# A nanobody against an archaeal helix-turn-helix regulator

An isoleucine on a target helix meets several of this nanobody's side chains at once. The target is an archaeal helix-turn-helix transcriptional regulator. All structures and binding effects here are computed, not measured.

Target: MFDLNTIIEKISFLDKIVGKWYLLILLTIVINDSMGFYRLKKEMKVITSAVLSKKLKILEETKLIGKKILIENPRRVEYFITEEGKKFVSSVEDIFKLNLPSKGY

Starting nanobody: QVQLVESGGALVQPGGSLRLSCAASGFTLSSGVVRWYRQAPGKEREWVAGMLPALDLTSYEDSVKGRFTISRDDARNTVYLQMNSLKPEDTAVYYCNVLGRVDYWGQGTQVTVSS

Co-folded model of the target and the binder:
Amino acid sequence: MFDLNTIIEKISFLDKIVGKWYLLILLTIVINDSMGFYRLKKEMKVITSAVLSKKLKILEETKLIGKKILIENPRRVEYFITEEGKKFVSSVEDIFKLNLPSKGY
Amino acid sequence: QVQLVESGGALVQPGGSLRLSCAASGFTLSSGVVRWYRQAPGKEREWVAGMLPALDLTSYEDSVKGRFTISRDDARNTVYLQMNSLKPEDTAVYYCNVLGRVDYWGQGTQVTVSS
């Protein structure tokens, strides 16, 4: 059972990362094994590089995704889902099972 | 307990087609992330395709795009990998993976593309 202060803190965290782009980025990474920036931008289609870079930084800071360095020179990185990210995705899937409006927002 | 059973692997000639199946029990596939992997002899296991059924979201490794299609049959609780225009490079053991609260793996099914 959560107390009210804990609920408020969790709502504040969700408010930070529940936006369209954060969830789409997270879900796109999770259906692949891992992804580099270019591949992820291509899969997201309409997102700009600046917006994608900012969203990835926030997702990394929340510990829902990790970053691994493939090559240092030139530097190439891939993003992967963390154990906390897996738990978060599972919870999002449970939310999608609720009888909620699915379109038009 | 979640169980995943892959089937449909066979020996086929180059240019041929196969349909792999991943049947699940103890878990509803439409509630998870389903992925296909393959492992060729002497190589690391590699991701091939993935699907999030709840959003009809799919993604494919570049080398299989246009040739492989992932699909589902919710009534049979089964995910399929339709493989067309098969090449010798596609020879591998193919694994079904389901990401829920924990990862579940099947035992694999052998696909061999050879003359």
């Amino acid at each position: 059972m959560f107390d009210l202060n804990t609920i408020i803190e969790k709502i504040s965290f969700l408010d930070k990362i529940v936006g369209k782009w954060y969830l789409l980025i997270l879900l796109t990474i999770v259906i692949n094994d891992s992804m580099g920036f270019y591949r992820l931008k291509k899969e997201m289609k309409v997102i700009t590089s600046a917006v994608l870079s900012k969203k990835l930084k926030i997702l990394e800071e929340t510990k829902l995704i990790g970053k691994k360095i493939l090559i240092e020179n030139p530097r190439r990185v891939e993003y992967f889902i963390t154990e906390e990210g897996k738990k978060f995705v599972s919870s999002v899937e449970d939310i999608f099972k609720l009888n909620l409006p699915s379109k038009g927002y | 307990q979640v169980q995943l059973v892959e089937s449909g692997g066979a020996l086929v000639q180059p240019g041929g087609s196969l349909r792999l199946s991943c049947a699940a029990s103890g878990f509803t596939l439409s509630s998870g992330v389903v992925r296909w992997y393959r492992q060729a002899p002497g190589k690391e296991r590699e991701w091939v395709a993935g699907m999030l059924p709840a959003l009809d979201l799919t993604s494919y490794e570049d080398s299989v795009k246009g040739r492989f299609t992932i699909s589902r049959d919710d009534a049979r609780n089964t995910v399929y990998l339709q493989m067309n225009s098969l090449k010798p490079e596609d020879t591998a053991v193919y694994y079904c993976n389901v990401l829920g609260r924990v990862d579940y793996w099947g035992q694999g099914t052998q696909v061999t593309v050879s003359s």

That isoleucine is target Ile31. Numbering runs sequentially along each chain, without an antibody scheme. Every change is to the nanobody, and each variant is compared with the current lead, initially the starting design.

## Methionine 51 to isoleucine

Met51, in CDR2, grazes target Ile31. Does isoleucine make predicted binding worse or better?

Most likely neither, so the lead stays. Ile51 is just as peripheral.

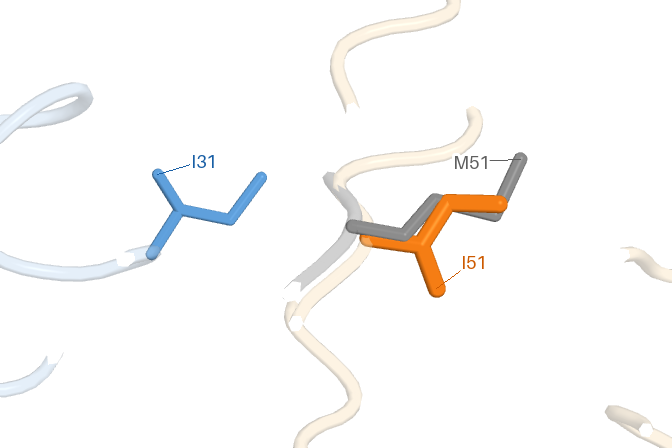
Methionine 51 to isoleucine near target Ile31, with the old side chain gray, the new one orange and the target blue. Each close-up shows one of several predicted models, with close polar atoms joined by dashes; the text follows the consensus of the predictions, so the two can differ.

## Glycine 50 to arginine, aspartate 103 to tyrosine

Gly50, in CDR2, skims target Ile31; Asp103, in CDR3, forms a salt bridge with target Lys86. Is this pair predicted to enhance affinity, reduce it or leave it alone?

Reduce it. No reliable pose emerges, so crowding by arginine and the loss of a charge pair are only possibilities.

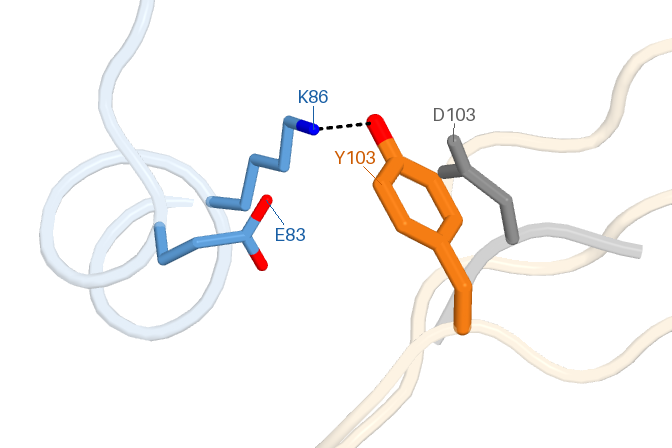
Aspartate 103 to tyrosine, with target Glu83 and Lys86.

## Serine 31 to threonine

Ser31, in CDR1, brushes target Glu93 and Lys97. Is predicted binding lost with threonine?

No, it is preserved, and the lead stands. Thr31 rests against Lys97, apparently adding little.

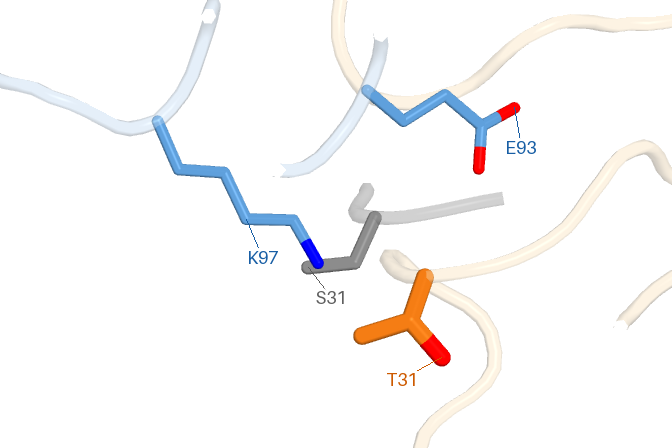
Serine 31 to threonine, with target Glu93 and Lys97.

## Leucine 57 to proline, serine 59 to threonine, arginine 101 to isoleucine

In CDR2, Leu57 lies against target Ile31 and Ser59 hydrogen-bonds to target Asn32. Arg101, in CDR3, grazes target Ser90. What is the computed outcome?

Impaired binding, with no trustworthy pose. Proline may distort the backbone, but no change is isolated.

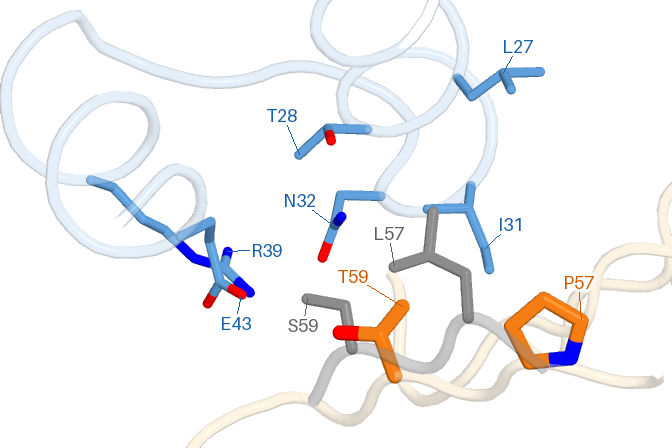
Serine 59 to threonine and leucine 57 to proline, with target Leu27, Ile31 and Asn32.

## Glycine 50 to alanine, leucine 57 to alanine

Gly50 skims target Ile31, and Leu57 packs against it. Is this variant expected to bind less or more avidly?

Less avidly, and its placement is uncertain. Added bulk at 50 or lost hydrophobic surface at 57 could be responsible.

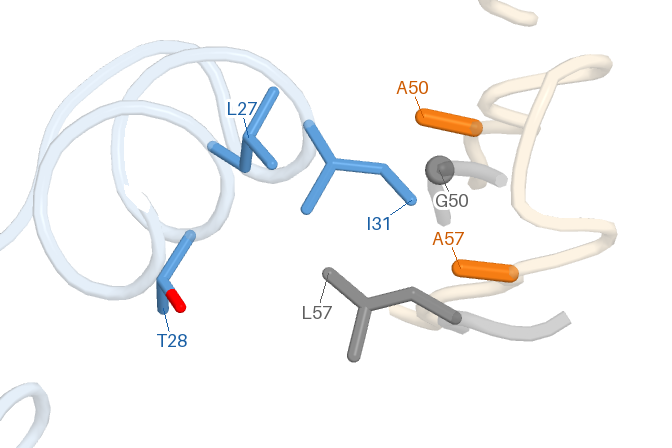
Leucine 57 and glycine 50 to alanine, with target Leu27, Thr28 and Ile31.

## Valine 33 to glycine

Val33, in CDR1, sits against target Val30 and Ile31. How would predicted binding shift with glycine?

It would likely weaken. No dependable pose results, but removing the side chain presumably uncovers that hydrophobic patch.

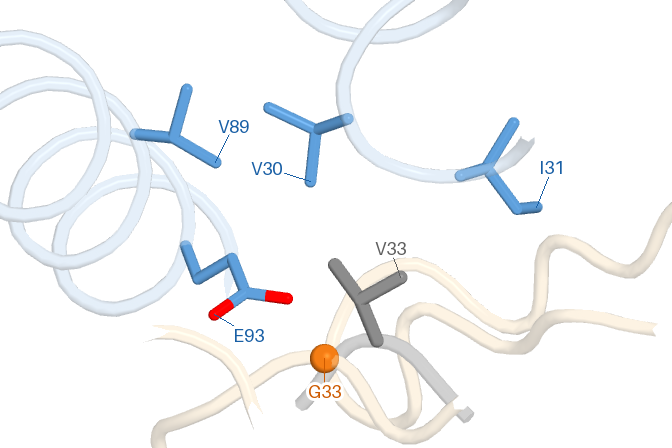
Valine 33 to glycine, with target Val30 and Ile31.

## Serine 59 to histidine, aspartate 103 to glycine

Ser59 hydrogen-bonds to target Asn32, and Asp103 pairs with target Lys86. Does modelled binding get worse or better?

Worse, most likely. With two polar contacts altered and no reliable pose, the cause stays open.

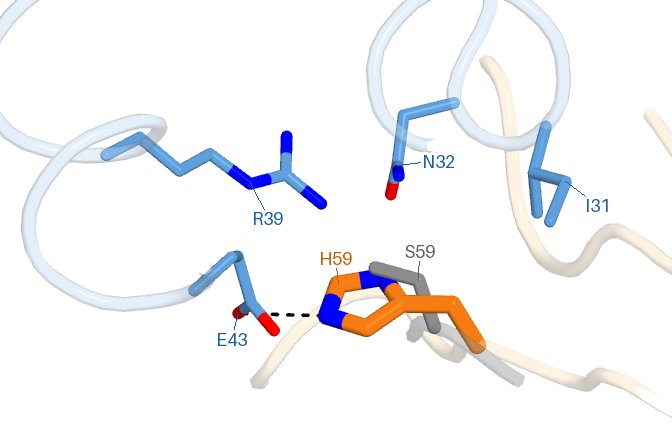
Serine 59 to histidine, with target Ile31, Asn32, Arg39 and Glu43.

## Leucine 57 to methionine

Leu57 leans on target Ile31. Is methionine predicted to be affinity-enhancing, reducing or neutral?

Affinity-enhancing, and this variant becomes the current lead. Met57 keeps Ile31 and also reaches target Leu27, so its longer, flexible chain probably covers the nonpolar helix face better.

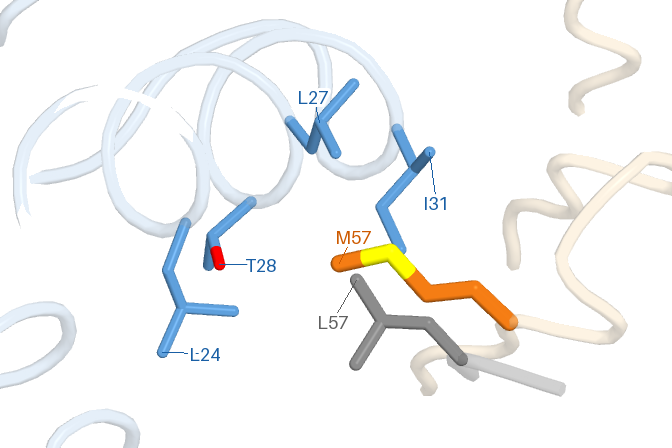
Leucine 57 to methionine, with target Leu24, Leu27, Thr28 and Ile31.

## Serine 31 to threonine, glycine 32 to alanine, aspartate 103 to threonine

Ser31 now hydrogen-bonds to target Lys97, neighboring Gly32 brushes target Glu93, and Asp103 pairs with target Lys86. Is computed binding lost?

No, it holds level, and the lead stays. Thr31 lies against Lys97, Ala32 remains marginal, and Thr103 hydrogen-bonds to Lys86. The salt bridge appears replaceable in this combination.

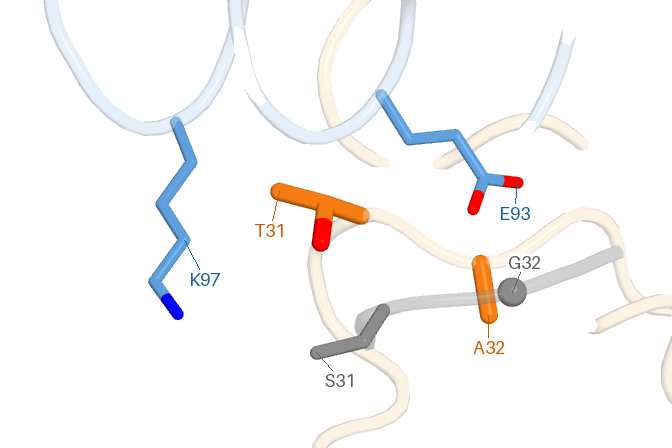
Serine 31 to threonine and glycine 32 to alanine, with target Glu93 and Lys97.

## Leucine 55 to phenylalanine, serine 59 to histidine

Leu55, in CDR2, contacts target Phe96; Ser59 touches target Ile31 and hydrogen-bonds to target Asn32. What outcome is predicted?

Unchanged binding, so neither is kept. Phe55 adds target Leu27 and Glu93, while His59 keeps the hydrogen bond and adds target Thr28 and Glu43. Binder Leu52 shifts toward Ile31, but Val33 and Met57 lose it, so gains and losses may cancel.

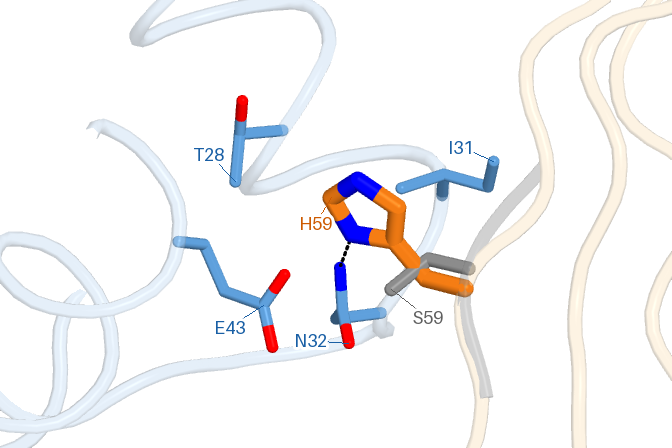
Serine 59 to histidine, with target Thr28, Ile31, Asn32 and Glu43.

## Glycine 50 to threonine

Gly50 makes only glancing contact with target Ile31. Is the threonine variant expected to bind less or more avidly?

Far less avidly, with no credible pose. Since this change comes alone, it suggests that glycine leaves room for Ile31 that a branched side chain would take away.

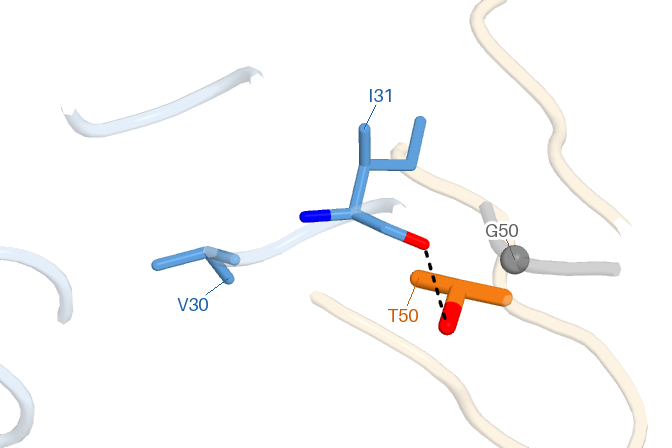
Glycine 50 to threonine, with target Val30 and Ile31.

## Serine 30 to aspartate, glycine 50 to arginine, serine 59 to glycine

Ser30, in CDR1, has no steady partner. Gly50 and Ser59 border target Ile31, with Ser59 also bonding to target Asn32. How would modelled binding shift?

It would likely weaken sharply. The pose is unresolved; crowding at 50 is plausible, though removing the hydroxyl at 59 could contribute.

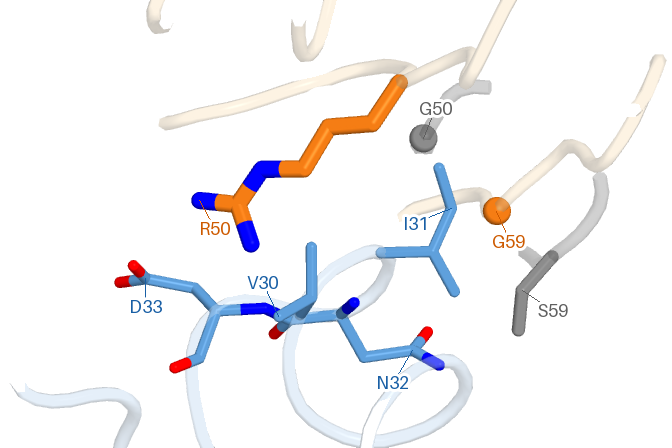
Glycine 50 to arginine and serine 59 to glycine, with target Val30, Ile31, Asn32 and Asp33.

## Proline 53 to valine, alanine 54 to valine

Neither CDR2 residue touches the target consistently. Does predicted binding get worse or better?

Better, most likely, and both changes enter the current lead. Val53 still has no steady partner, but Val54 nestles against target Glu93, Phe96 and Lys97. Binder Ser31 also meets Glu93, and the Gly32 backbone hydrogen-bonds to it. Extra nonpolar packing, a loop reshaped without proline, or both could explain the gain.

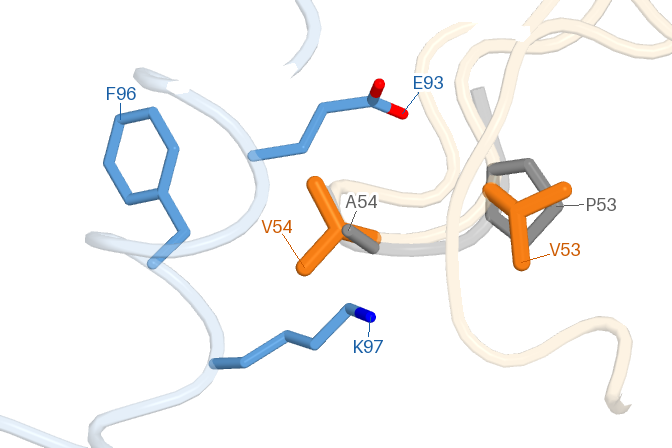
Alanine 54 and proline 53 to valine, with target Glu93, Phe96 and Lys97.

## Serine 31 to tyrosine, leucine 99 to isoleucine, aspartate 103 to serine

Ser31 touches target Glu93 and hydrogen-bonds to target Lys97. In CDR3, Leu99 rests on target Lys86, Asp103's salt-bridge partner. Is the predicted effect on affinity enhancing, reducing or neutral?

Neutral, leaving the lead in place. Tyr31 keeps only packing with Lys97, Ile99 retains Lys86, and Ser103 scarcely reaches it. A new salt bridge from binder Arg101 to target Asp94 may compensate.

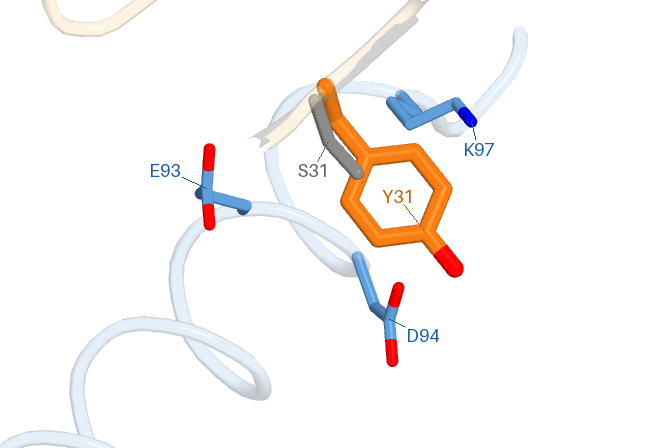
Serine 31 to tyrosine, with target Glu93, Asp94 and Lys97.

## Glycine 32 to serine, glycine 50 to serine, leucine 52 to phenylalanine

Gly32's backbone bonds to target Glu93, Gly50 skims target Ile31, and Leu52, in CDR2, contacts target Leu27 and Glu93. Is predicted binding lost?

Yes, it declines steeply. Ser50 hydrogen-bonds to Ile31's backbone and Phe52 adds target Val92 and Phe96, but Ser32 only brushes Glu93. Binder Val33 loses Ile31, and binder Arg35 loses its bond to target Val30's backbone. The new contacts seem to come at the expense of the central fit.

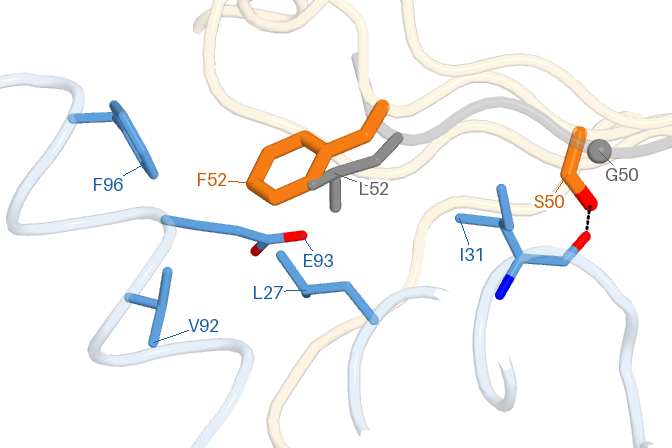
Leucine 52 to phenylalanine and glycine 50 to serine, with target Leu27, Ile31, Val92, Glu93 and Phe96.

## Serine 31 to threonine, beside Val53 and Val54

Ser31 lies against target Glu93 and Lys97, hydrogen-bonding to the latter. What is the computed outcome with threonine here?

Unchanged binding, so serine stays. Thr31 touches both residues without the hydrogen bond, which therefore seems dispensable.

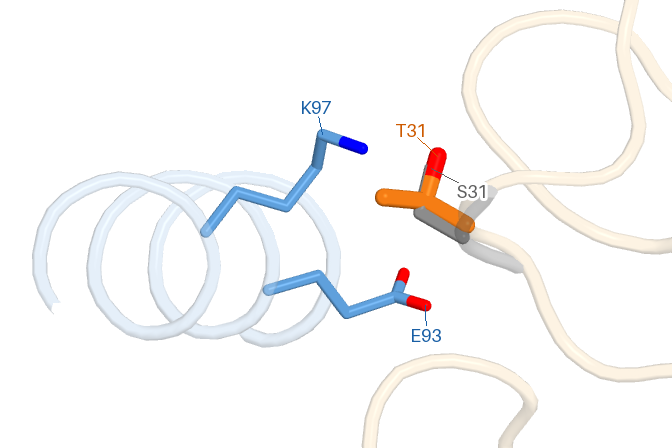
Serine 31 to threonine, with target Glu93 and Lys97.

## Serine 31 to threonine, leucine 99 to isoleucine, arginine 101 to glycine

Ser31 meets target Glu93 and Lys97, Leu99 rests on target Lys86, and Arg101 grazes target Ser90. Is this variant expected to bind less or more avidly?

More avidly, and all three changes join the current lead. Thr31 and Ile99 keep those partners, while Gly101 lightly contacts target Glu83, Lys86, Lys87 and Ser90. Binder Arg35 gains target Ile31, and binder Trp47 gains target Arg39. Shedding a bulky positive side chain near two lysines may help CDR3 settle, but that change is never tested alone.

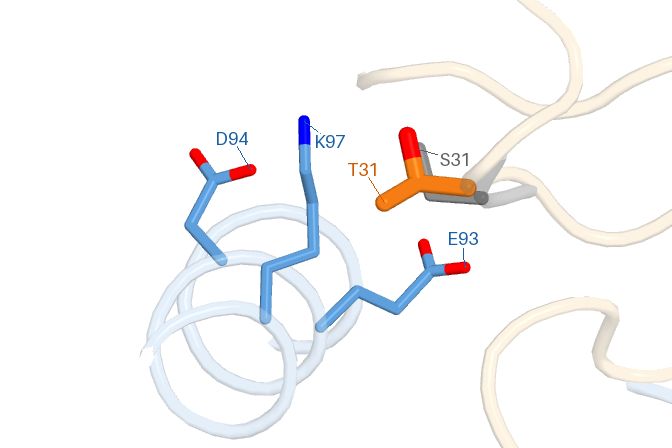
Serine 31 to threonine, with target Glu93, Asp94 and Lys97.

## Glycine 50 to leucine, methionine 51 to tyrosine, leucine 52 to tyrosine

Gly50 and Met51 skim target Ile31, while Leu52 contacts target Leu27 and Glu93. How would predicted binding shift?

It would likely weaken greatly, and no convincing pose is found. Three larger side chains in a row probably overfill the space around Ile31.

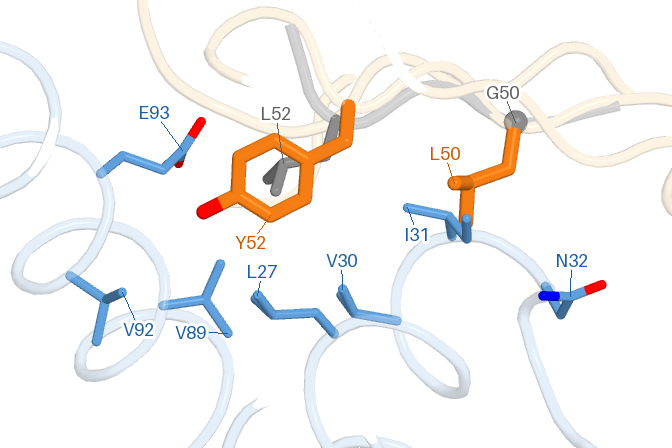
Leucine 52 to tyrosine and glycine 50 to leucine, laid onto the earlier design's pose, with target Leu27, Val30, Ile31 and Glu93.

## What the target wants

The best design carries Thr31, Val53, Val54, Met57, Ile99 and Gly101. It is predicted to bind far better than the starting nanobody, with moderate confidence in its interface.

Final nanobody: QVQLVESGGALVQPGGSLRLSCAASGFTLSTGVVRWYRQAPGKEREWVAGMLVVLDMTSYEDSVKGRFTISRDDARNTVYLQMNSLKPEDTAVYYCNVIGGVDYWGQGTQVTVSS

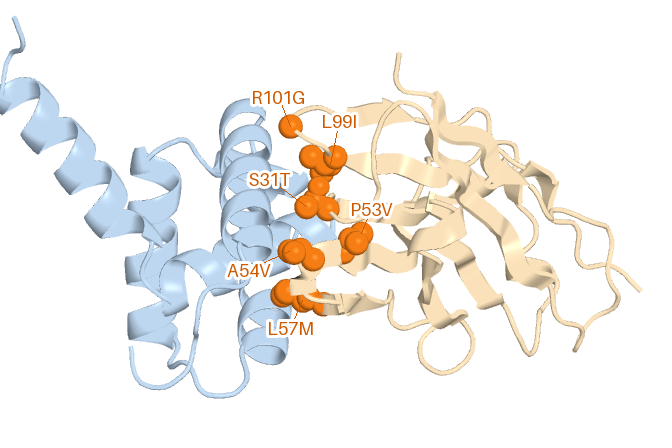
The final complex, with the target pale blue, the binder pale orange and the side chains that differ from the start as orange spheres.

The predictions favor close hydrophobic cover of target Leu27, Val30 and Ile31, supplied by binder Val33, Trp47, Leu52 and a flexible Met57, with glycine at 50. Nonpolar Val54 and Leu55 extend that cover to target Phe96.

Polar contacts surround this core. Framework Arg35 and Trp47, never varied, hydrogen-bond to the target backbone, while binder Tyr37, Ser59 and Gly32 bond to target Asp33, Asn32 and Glu93 respectively. Target Lys86 takes an aliphatic side chain at 99 and aspartate at 103, although small polar replacements for the aspartate are tolerated in combinations. Binder position 31 appears permissive.

The predictions argue against stripping the side chain from 33 and, above all, adding one at 50: every variant that does so fares worse, even when it makes new contacts.